Scientist: The target is a type II toxin-antitoxin system RelE/ParE family toxin from Hyphomicrobiaceae: MMRRDFALHPVARQDLVDAWLLVYRNDGEERADKLTARIEAFIRSLPEFPFIGRVHDQRRPGLRTCGVPGLDTATIVFRVAEERVTVLRIGYLGRNVASHIPEEAEAP
The starting binder is a nanobody, numbered straight along its chain: QVQLVESGGGLVRTGGSLRLSCAASGSTFGIANIKWYRQAPGLQREWIATIFILGTVLYASSVEGRFTGSRENEETVYLYLNNLEPEDTAVYYCEVFDSDEDETYWGQGTQVTVSS

Predicted structure:
Amino acid sequence: MMRRDFALHPVARQDLVDAWLLVYRNDGEERADKLTARIEAFIRSLPEFPFIGRVHDQRRPGLRTCGVPGLDTATIVFRVAEERVTVLRIGYLGRNVASHIPEEAEAP
Amino acid sequence: QVQLVESGGGLVRTGGSLRLSCAASGSTFGIANIKWYRQAPGLQREWIATIFILGTVLYASSVEGRFTGSRENEETVYLYLNNLEPEDTAVYYCEVFDSDEDETYWGQGTQVTVSS
């Protein structure tokens, strides 16, 4: 059984930067770094636990959402495919990322 | 305990390019954001870029479009300096924040000198 690869969509990359900037402005650099490190550590583990969370939209096969353990202010939207898990959006502090979920995954 | 070593600095003419490296030893490098700073003589240290754990890079406006950061692997990041100008002359540092220990580590820096 082959392990799935991991990819981070450009939109999700920007979501992460936006979350970092928000916390940086409000709470400083160390807090921002802690936030994004926790999010990044969790999402890079998703290929090991690809079916965590719940199905987001049955019309888009493989599309799932989950929270980040220990961080109830963050939501991850990701797609599970045969060979790859792709993070498509990262929501922080209730931002509604579900209204736009991109189709393409960025290749490593 | 993390040790950071910058390298790749040197003397270059205006318009030239350099590649800086930051190599780390210790267990946290692959799980932490790596930041690049620079400090010109008599000035405050200036943040230049943050390289996130999974490779996303955020740039200061002063260098965006000219500098490119990348993560080579869990132990090494690069900063490509393009279209260098005399105002880019500085000691360039990498920095890591170990969130488990609440500790910040700095390298000793690498000198970049841009001649006109």
Nothing we discuss has been made or tested in a lab; the structures and the binding effects alike are computed predictions. First step: L54→I. Does the variant gain or lose affinity compared with the parent?

Colleague: L54 sits in CDR2, against the target's F6, E40, I43 and R44, and its backbone hydrogen-bonds to target E40. The mutation is predicted to lose a great deal of affinity, so the parent stays. The model no longer places I54 reliably, so there are no new contacts to read. Isoleucine is just as greasy and the same size, so my inference is that side-chain shape matters here.

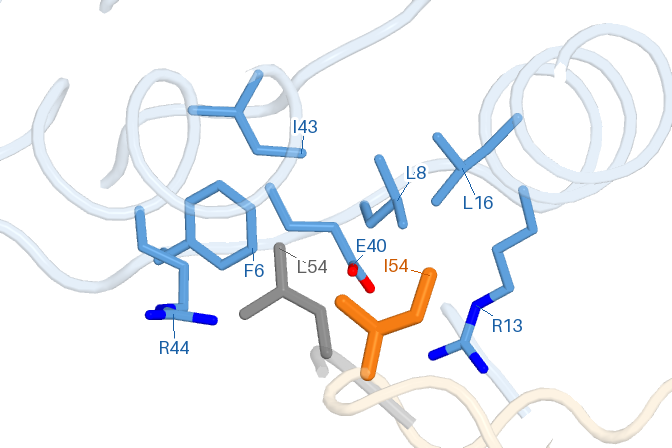
Close-up of L54→I, with the old side chain gray, the new one orange and the target's residues blue, including F6, E40, I43 and R44. These views use one predicted model apiece and draw its polar contacts as dashes; the discussion ignores those that don't recur across predictions.

Scientist: Next, E95→R in CDR3. Is it an improvement or a regression over the parent?

Colleague: E95 lies close to the target's E29, one negative charge facing another. R95 is a predicted improvement, and it becomes part of the parent. The arginine forms a salt bridge with target E29. Elsewhere, L54 adds a backbone hydrogen bond to target R13, and the binder's E74 pairs with target R44. The likely reason is that a repulsion has become an attraction.

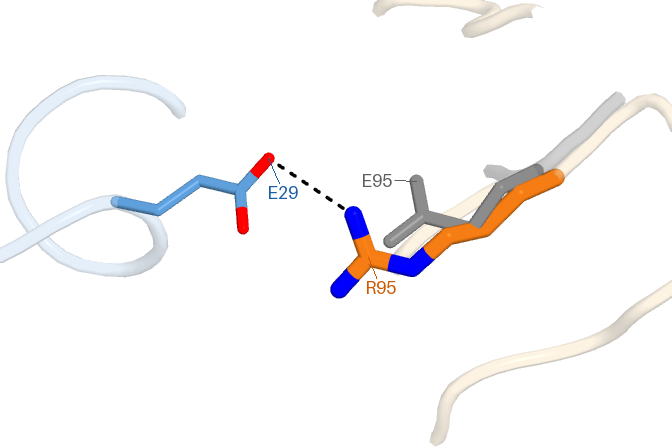
Close-up of E95→R beside the target's E29.

Scientist: From that new parent, K35→H in CDR1. Does the association become more stable or less?

Colleague: K35 lies along the target's E29 and makes salt bridges with both E29 and D33. With histidine the complex is predicted to be far less stable, so K35 stays. H35 still hydrogen-bonds to both acids and also touches target W20. R95 even reaches target E30, though E74 lets go of target R44. Histidine is mostly uncharged at neutral pH, so the loss of a full positive charge between two acids probably matters most.

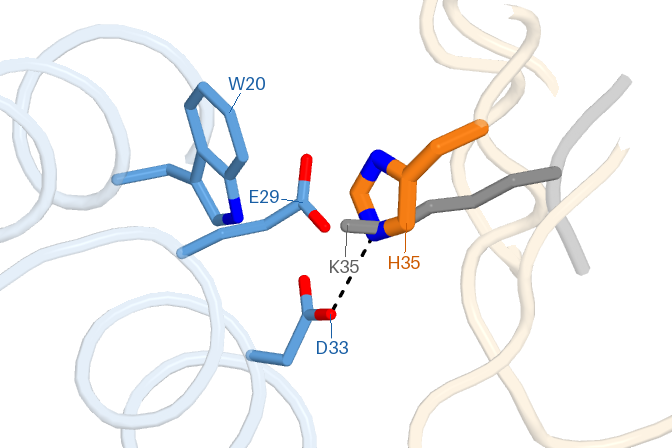
Close-up of K35→H with the target's W20, E29 and D33.

Scientist: T56→A in CDR2. Better, worse or a tie?

Colleague: T56 touches the target's R13 and hydrogen-bonds to it. My tag is better, as a prediction, and A56 is carried forward. The alanine still rests on R13 without that bond, and L54's backbone bond to R13 goes too. In exchange, F52 reaches target V17 and L58 reaches target L21. Perhaps the added greasy contact outweighs the lost polar ones.

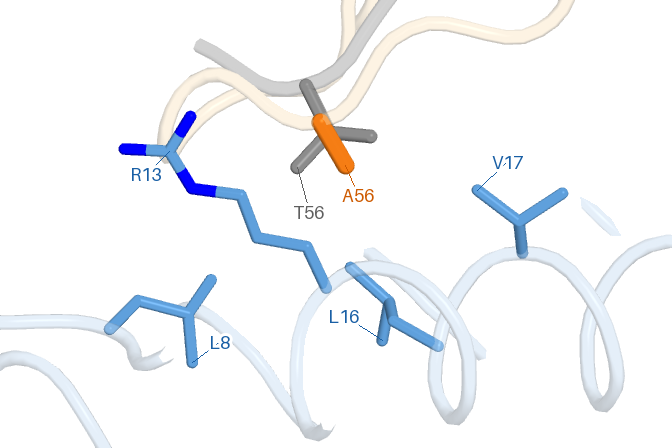
Close-up of T56→A with the target's R13, L16 and V17 among the residues drawn.

Scientist: Now three mutations at once: A32→G in CDR1, V57→T in CDR2 and F97→S in CDR3. Does the variant gain or lose affinity?

Colleague: A32 has no lasting contact with the target, V57 only grazes target V17, and F97 lies against target E30 and K34. The trio is predicted to gain affinity, and all three enter the parent. Yet G32 and S97 have no lasting contact, and T57 grazes V17 just as before. The contacts don't explain the gain, and nothing here tells us which mutation earns it.

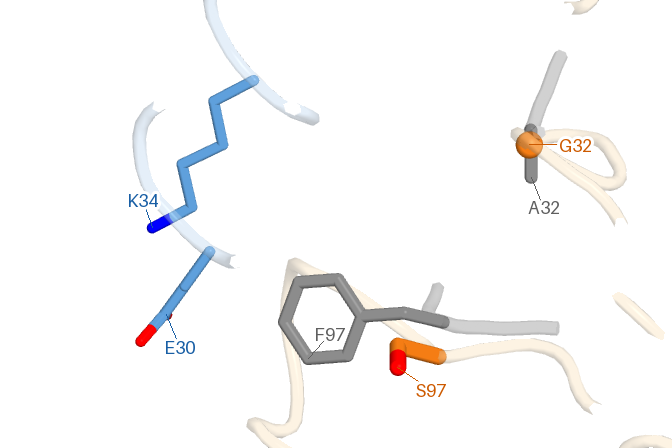
Close-up of F97→S and A32→G, with the target's E30 and K34.

Scientist: Another trio: K35→I, F52→W and G55→R. Improvement or regression?

Colleague: K35 still bridges the target's E29 and D33. F52 is buried among target L16, V17, W20 and T36, and G55 gives a backbone hydrogen bond to target R13. The prediction is a severe regression, and the parent is unchanged. The binder no longer settles in a trustworthy position. Isoleucine can't pair with two acids, which probably hurts, but the shares of the other two can't be separated.

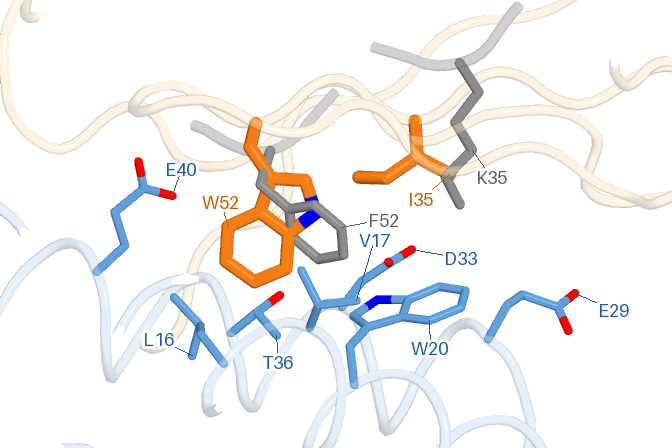
Close-up of F52→W and K35→I, with target residues including W20, E29, D33 and T36.

Scientist: Back to position 54, with L54→S. Is the association more or less stable?

Colleague: L54 has the same neighbors as at the start: target F6, E40, I43 and R44, plus the backbone bond to E40. With serine, the association is expected to be much less stable, so leucine remains. No dependable placement comes out of the model. A small polar side chain is a likely poor match for the greasy F6 and I43.

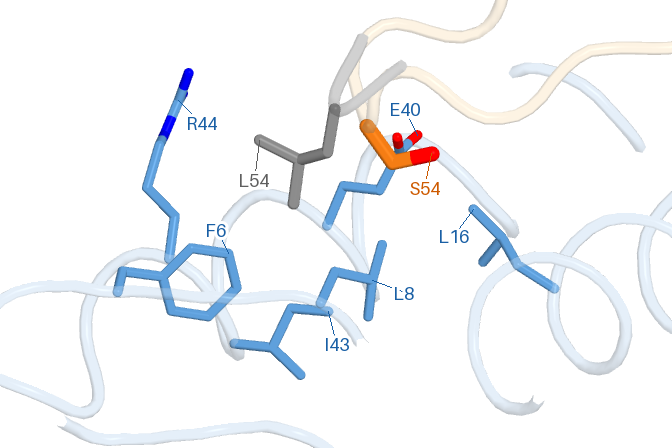
Close-up of L54→S, the variant laid onto the earlier design's pose, with the target's F6, E40, I43 and R44 among those drawn.

Scientist: N33→L, F52→H and L58→A together. Better, worse or a tie?

Colleague: N33, in CDR1, hydrogen-bonds to target D33. F52 has its pocket of L16, V17, W20 and T36, and L58 sits on target V17, W20 and L21. The predicted tag is worse, and none of the three is kept. L33 now leans on target D33 and A37. H52 gains a hydrogen bond to T36 but leaves V17, as does A58. Less greasy surface at 52 and 58 may be the cost, though the three can't be told apart.

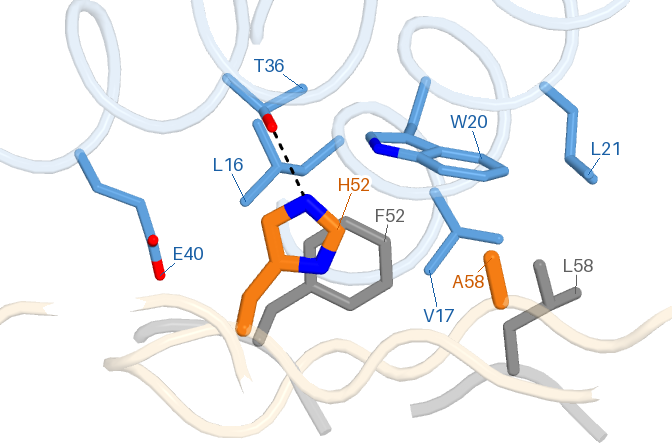
Close-up of F52→H and L58→A, with the target's L16, V17, W20, L21, T36 and E40.

Scientist: A56→E. Does it gain or lose affinity?

Colleague: A56 rests on the target's R13, so a negative charge looks tempting. Even so, the prediction is a large loss of affinity, and alanine stays. The model finds no reliable placement, so no E56–R13 pairing can be claimed. My guess is that the longer side chain is too big for this spot.

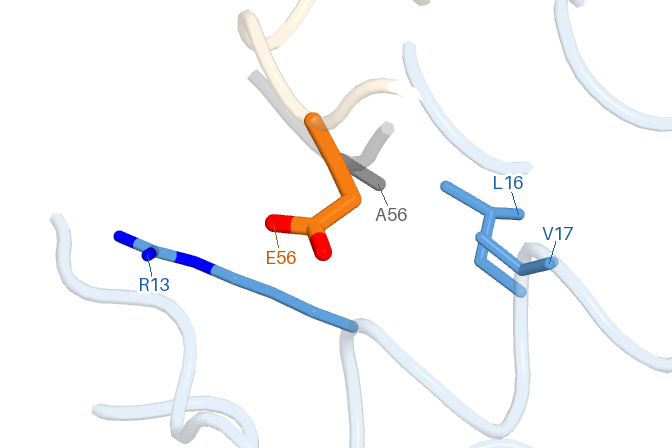
Close-up of A56→E with the target's R13, L16 and V17.

Scientist: F52→V, L54→V and T57→D, all in CDR2. Improvement or regression?

Colleague: F52 and L54 hold the greasy contacts already described, while T57 only skims target V17. This is predicted to be a drastic regression, and the parent holds. Again the pose falls apart. Both valines are smaller than what they replace, so lost greasy contact is a fair inference, but the step doesn't say which mutation does the damage.

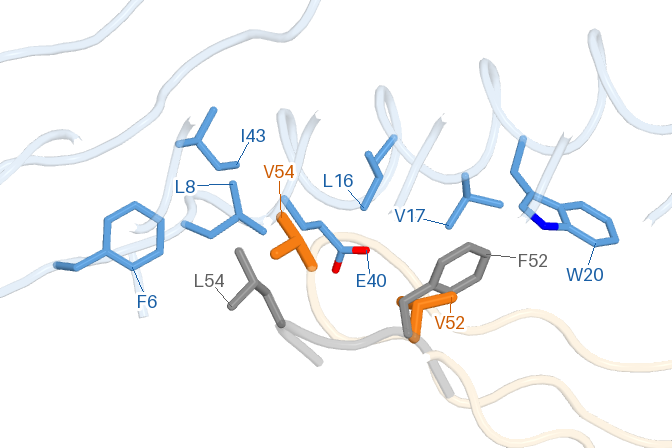
Close-up of L54→V and F52→V, the variant laid onto the earlier design's pose, with the target's F6, L16, V17, W20, E40 and I43 among those drawn.

Scientist: N33→A by itself. Is the association more or less stable?

Colleague: N33's contact is the hydrogen bond to target D33. Without it, the complex is predicted to be less stable, so asparagine stays. A33 has no lasting contact of its own, and F52 drops target V17. Alanine can't make the side-chain hydrogen bond, which is the simplest explanation.

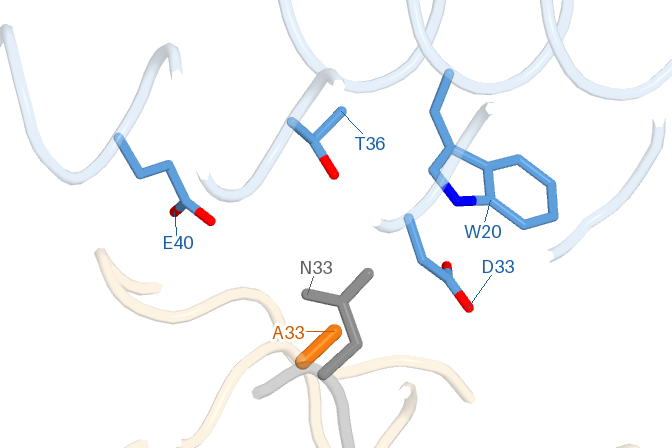
Close-up of N33→A with the target's W20, D33, T36 and E40.

Scientist: S99→R in CDR3. Better, worse or a tie?

Colleague: S99 sits against the target's K34. A tie, by the predictions, so the parent keeps serine. R99 makes only glancing contact with K34. Two positive charges have little reason to close up, and little seems to depend on this spot.

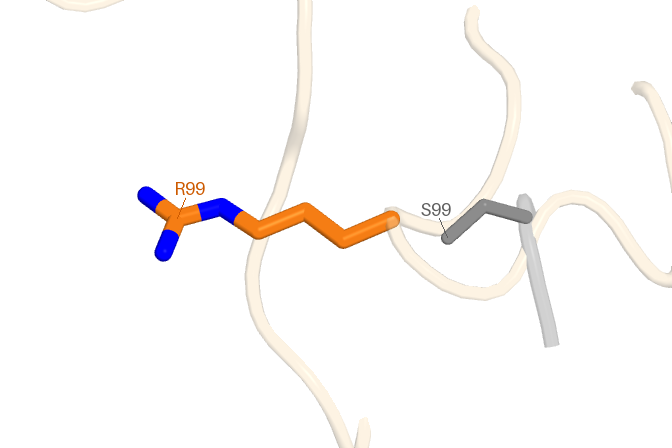
Close-up of S99→R, the old binder laid onto the new pose, with no target residue close enough to be drawn.

Scientist: S99→R again, now with T57→V and S97→H. Does affinity rise or fall?

Colleague: T57 skims target V17, S97 has no lasting contact, and S99 sits on target K34. Neither: affinity is predicted to be about the same, and the parent stands. V57 still skims V17, H97 brushes target E30, and R99 brushes K34 and A37. Such slight contacts probably carry little weight.

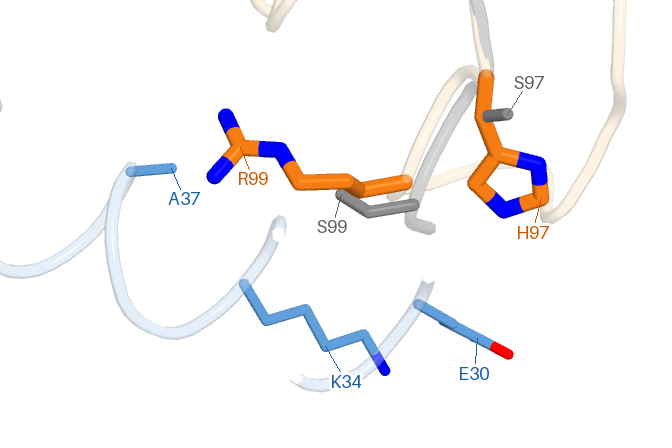
Close-up of S99→R and S97→H with the target's E30, K34 and A37.

Scientist: N33→R, then. Improvement or regression?

Colleague: N33 has its one hydrogen bond to target D33, and an acid there might seem to invite arginine. Yet the prediction is a steep regression, and asparagine stays. R33 in fact makes more contacts: salt bridges with target D33 and E40, hydrogen bonds to T36 and D33's backbone, and a touch on A37. But F52 lets go of V17 and T36, and I53 shifts from A37 to R44. The larger side chain may be disturbing its greasy neighbors.

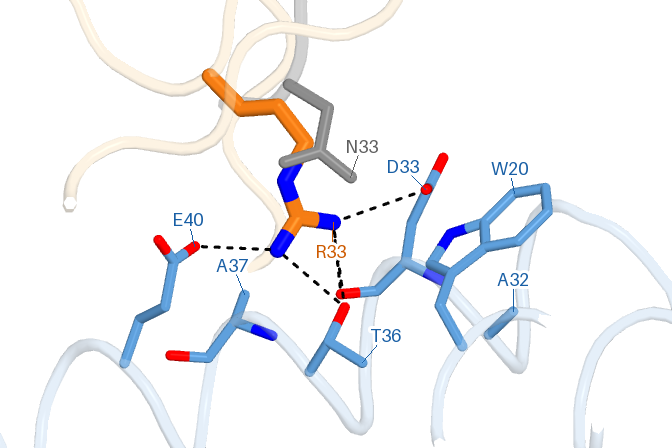
Close-up of N33→R, with the target's D33, T36, A37 and E40 among the residues drawn.

Scientist: L54→V alone. Is the association more or less stable?

Colleague: L54 still touches target F6, E40, I43 and R44. Valine is predicted to make the association far less stable, so it is dropped. There is no reliable pose to inspect. Being a size smaller, valine probably fills the space poorly. This also shows that valine at 54 is damaging without any partner mutation.

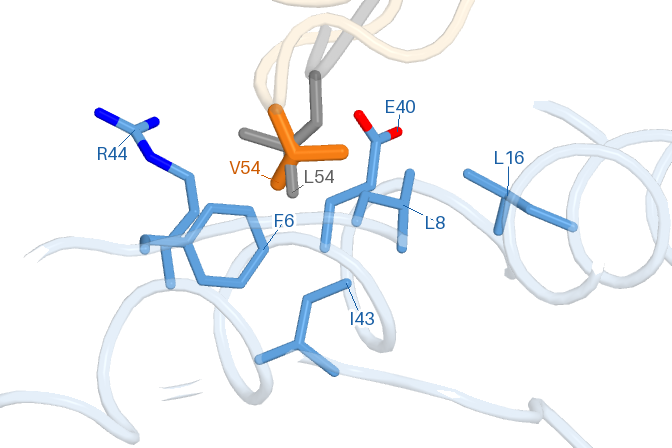
Close-up of L54→V with target residues including F6, E40, I43 and R44.

Scientist: N33→Q, L58→Y and S99→T. Better, worse or a tie?

Colleague: N33 bonds to target D33, L58 covers target V17, W20 and L21, and S99 sits on K34. Worse, on the predictions, so the parent is untouched. Q33 hydrogen-bonds to target T36 and D33's backbone, Y58 keeps all three of its neighbors, and T99 touches D33 and K34. But K35 loses its close contact with E29, and F52 leaves V17. Those shifts may be the cost, with no single mutation to blame.

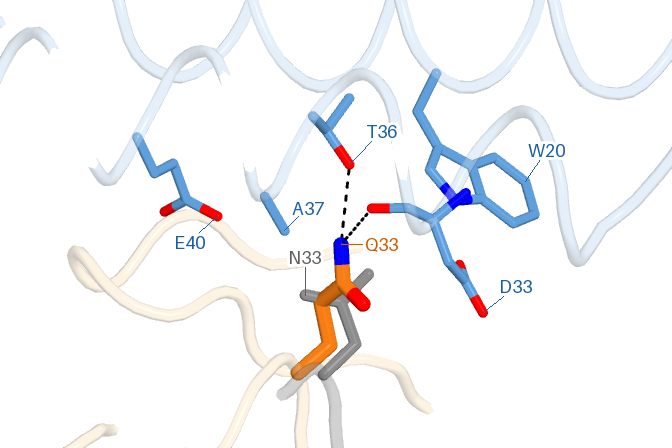
Close-up of N33→Q with the target's W20, D33, T36, A37 and E40.

Scientist: N33→K, K35→L and T57→V. Does the variant gain or lose affinity?

Colleague: N33 bonds to target D33, K35 bridges target E29 and D33, and T57 skims V17. A heavy loss of affinity is predicted, and the parent remains. The binder has no dependable pose. Leucine can't answer the two acids, a probable factor, though the step doesn't isolate it.

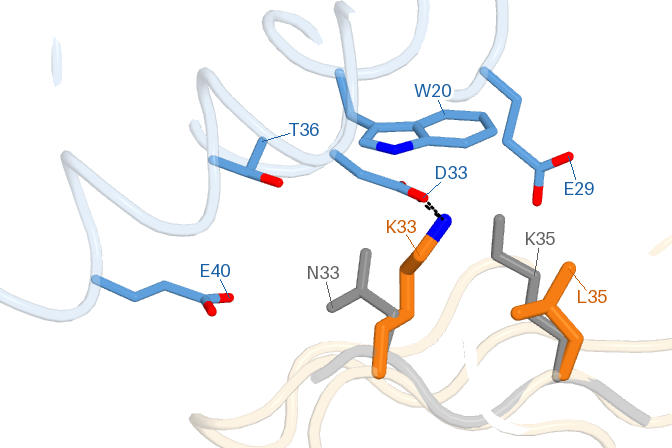
Close-up of N33→K and K35→L, with the target's E29, D33, T36 and E40 among those drawn.

Scientist: L54→K, G55→I and A56→V. Improvement or regression?

Colleague: L54 has its greasy seat, G55 its backbone bond to target R13, and A56 its contact with R13. It's a marked regression in the predictions, and nothing is carried over. The placement is lost once more. A charged lysine is a likely misfit beside F6 and I43, but the other two may contribute.

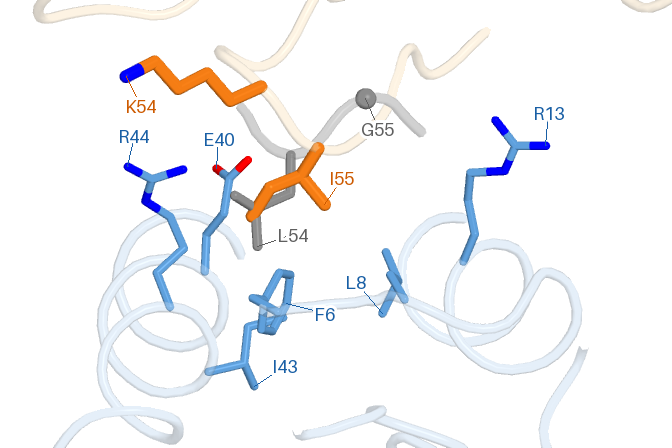
Close-up of L54→K and G55→I, with the target's F6, R13, E40, I43 and R44 among those drawn.

Scientist: D102→E in CDR3. Is the association more or less stable?

Colleague: D102 lies near the target's E30, negative beside negative. Stability is predicted to be about the same, so aspartate stays. E102 keeps that awkward charge and touches E30. With the charge unchanged, a similar result is unsurprising.

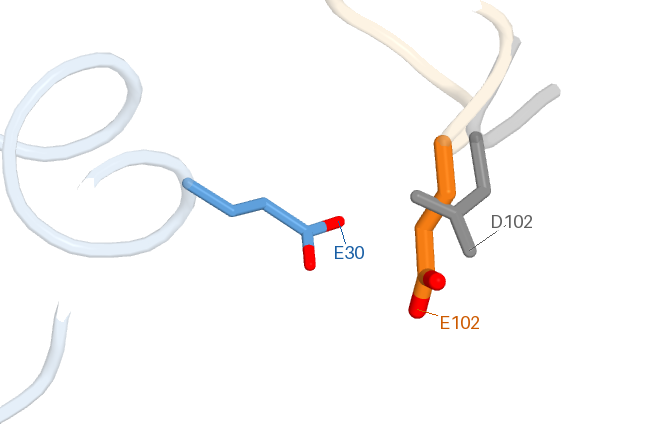
Close-up of D102→E beside the target's E30.

Scientist: Where does that leave the best design?

Colleague: With the parent from the A32→G, V57→T and F97→S step, which also carries E95→R and T56→A. It is predicted to bind far better than the start, with a confident modelled interface.
Final sequence: QVQLVESGGGLVRTGGSLRLSCAASGSTFGIGNIKWYRQAPGLQREWIATIFILGATLYASSVEGRFTGSRENEETVYLYLNNLEPEDTAVYYCRVSDSDEDETYWGQGTQVTVSS

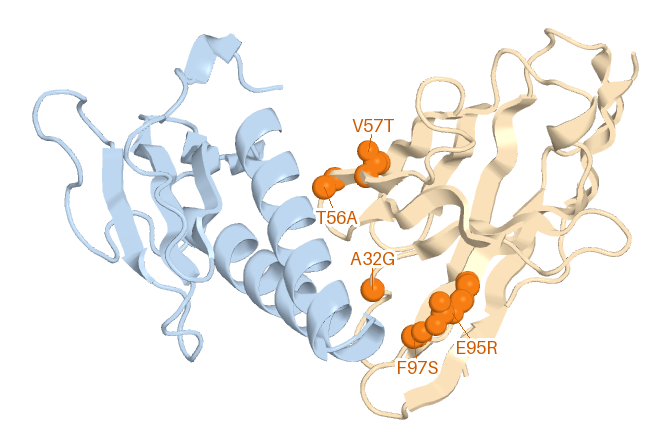
The whole final complex, target pale blue and binder pale orange, with the side chains that differ from the start as orange spheres.

Scientist: So what does this target want from a binder?

Colleague: The predictions favor a greasy CDR2 flanked by positive charge. Position 54 wants leucine itself: isoleucine, valine and serine each fail alone. Keep F52 and L58 on the patch around target L16, V17, W20 and L21; their replacements did badly, though always in company. Position 56 favors a small alanine over threonine, and glutamate fails there.

Facing the target's acids, K35 should stay lysine, since even histidine is far worse, and arginine at 95 suits E29. Position 33 favors asparagine: alanine is worse, and arginine much worse despite its extra contacts.

Positions 99 and 102 look forgiving in the swaps tried. The benefit of G32, T57 and S97 is known only for the three together. Above all, avoid trimming or polarizing 54, removing the charge at 35, or trusting a count of new contacts over the fit of the whole.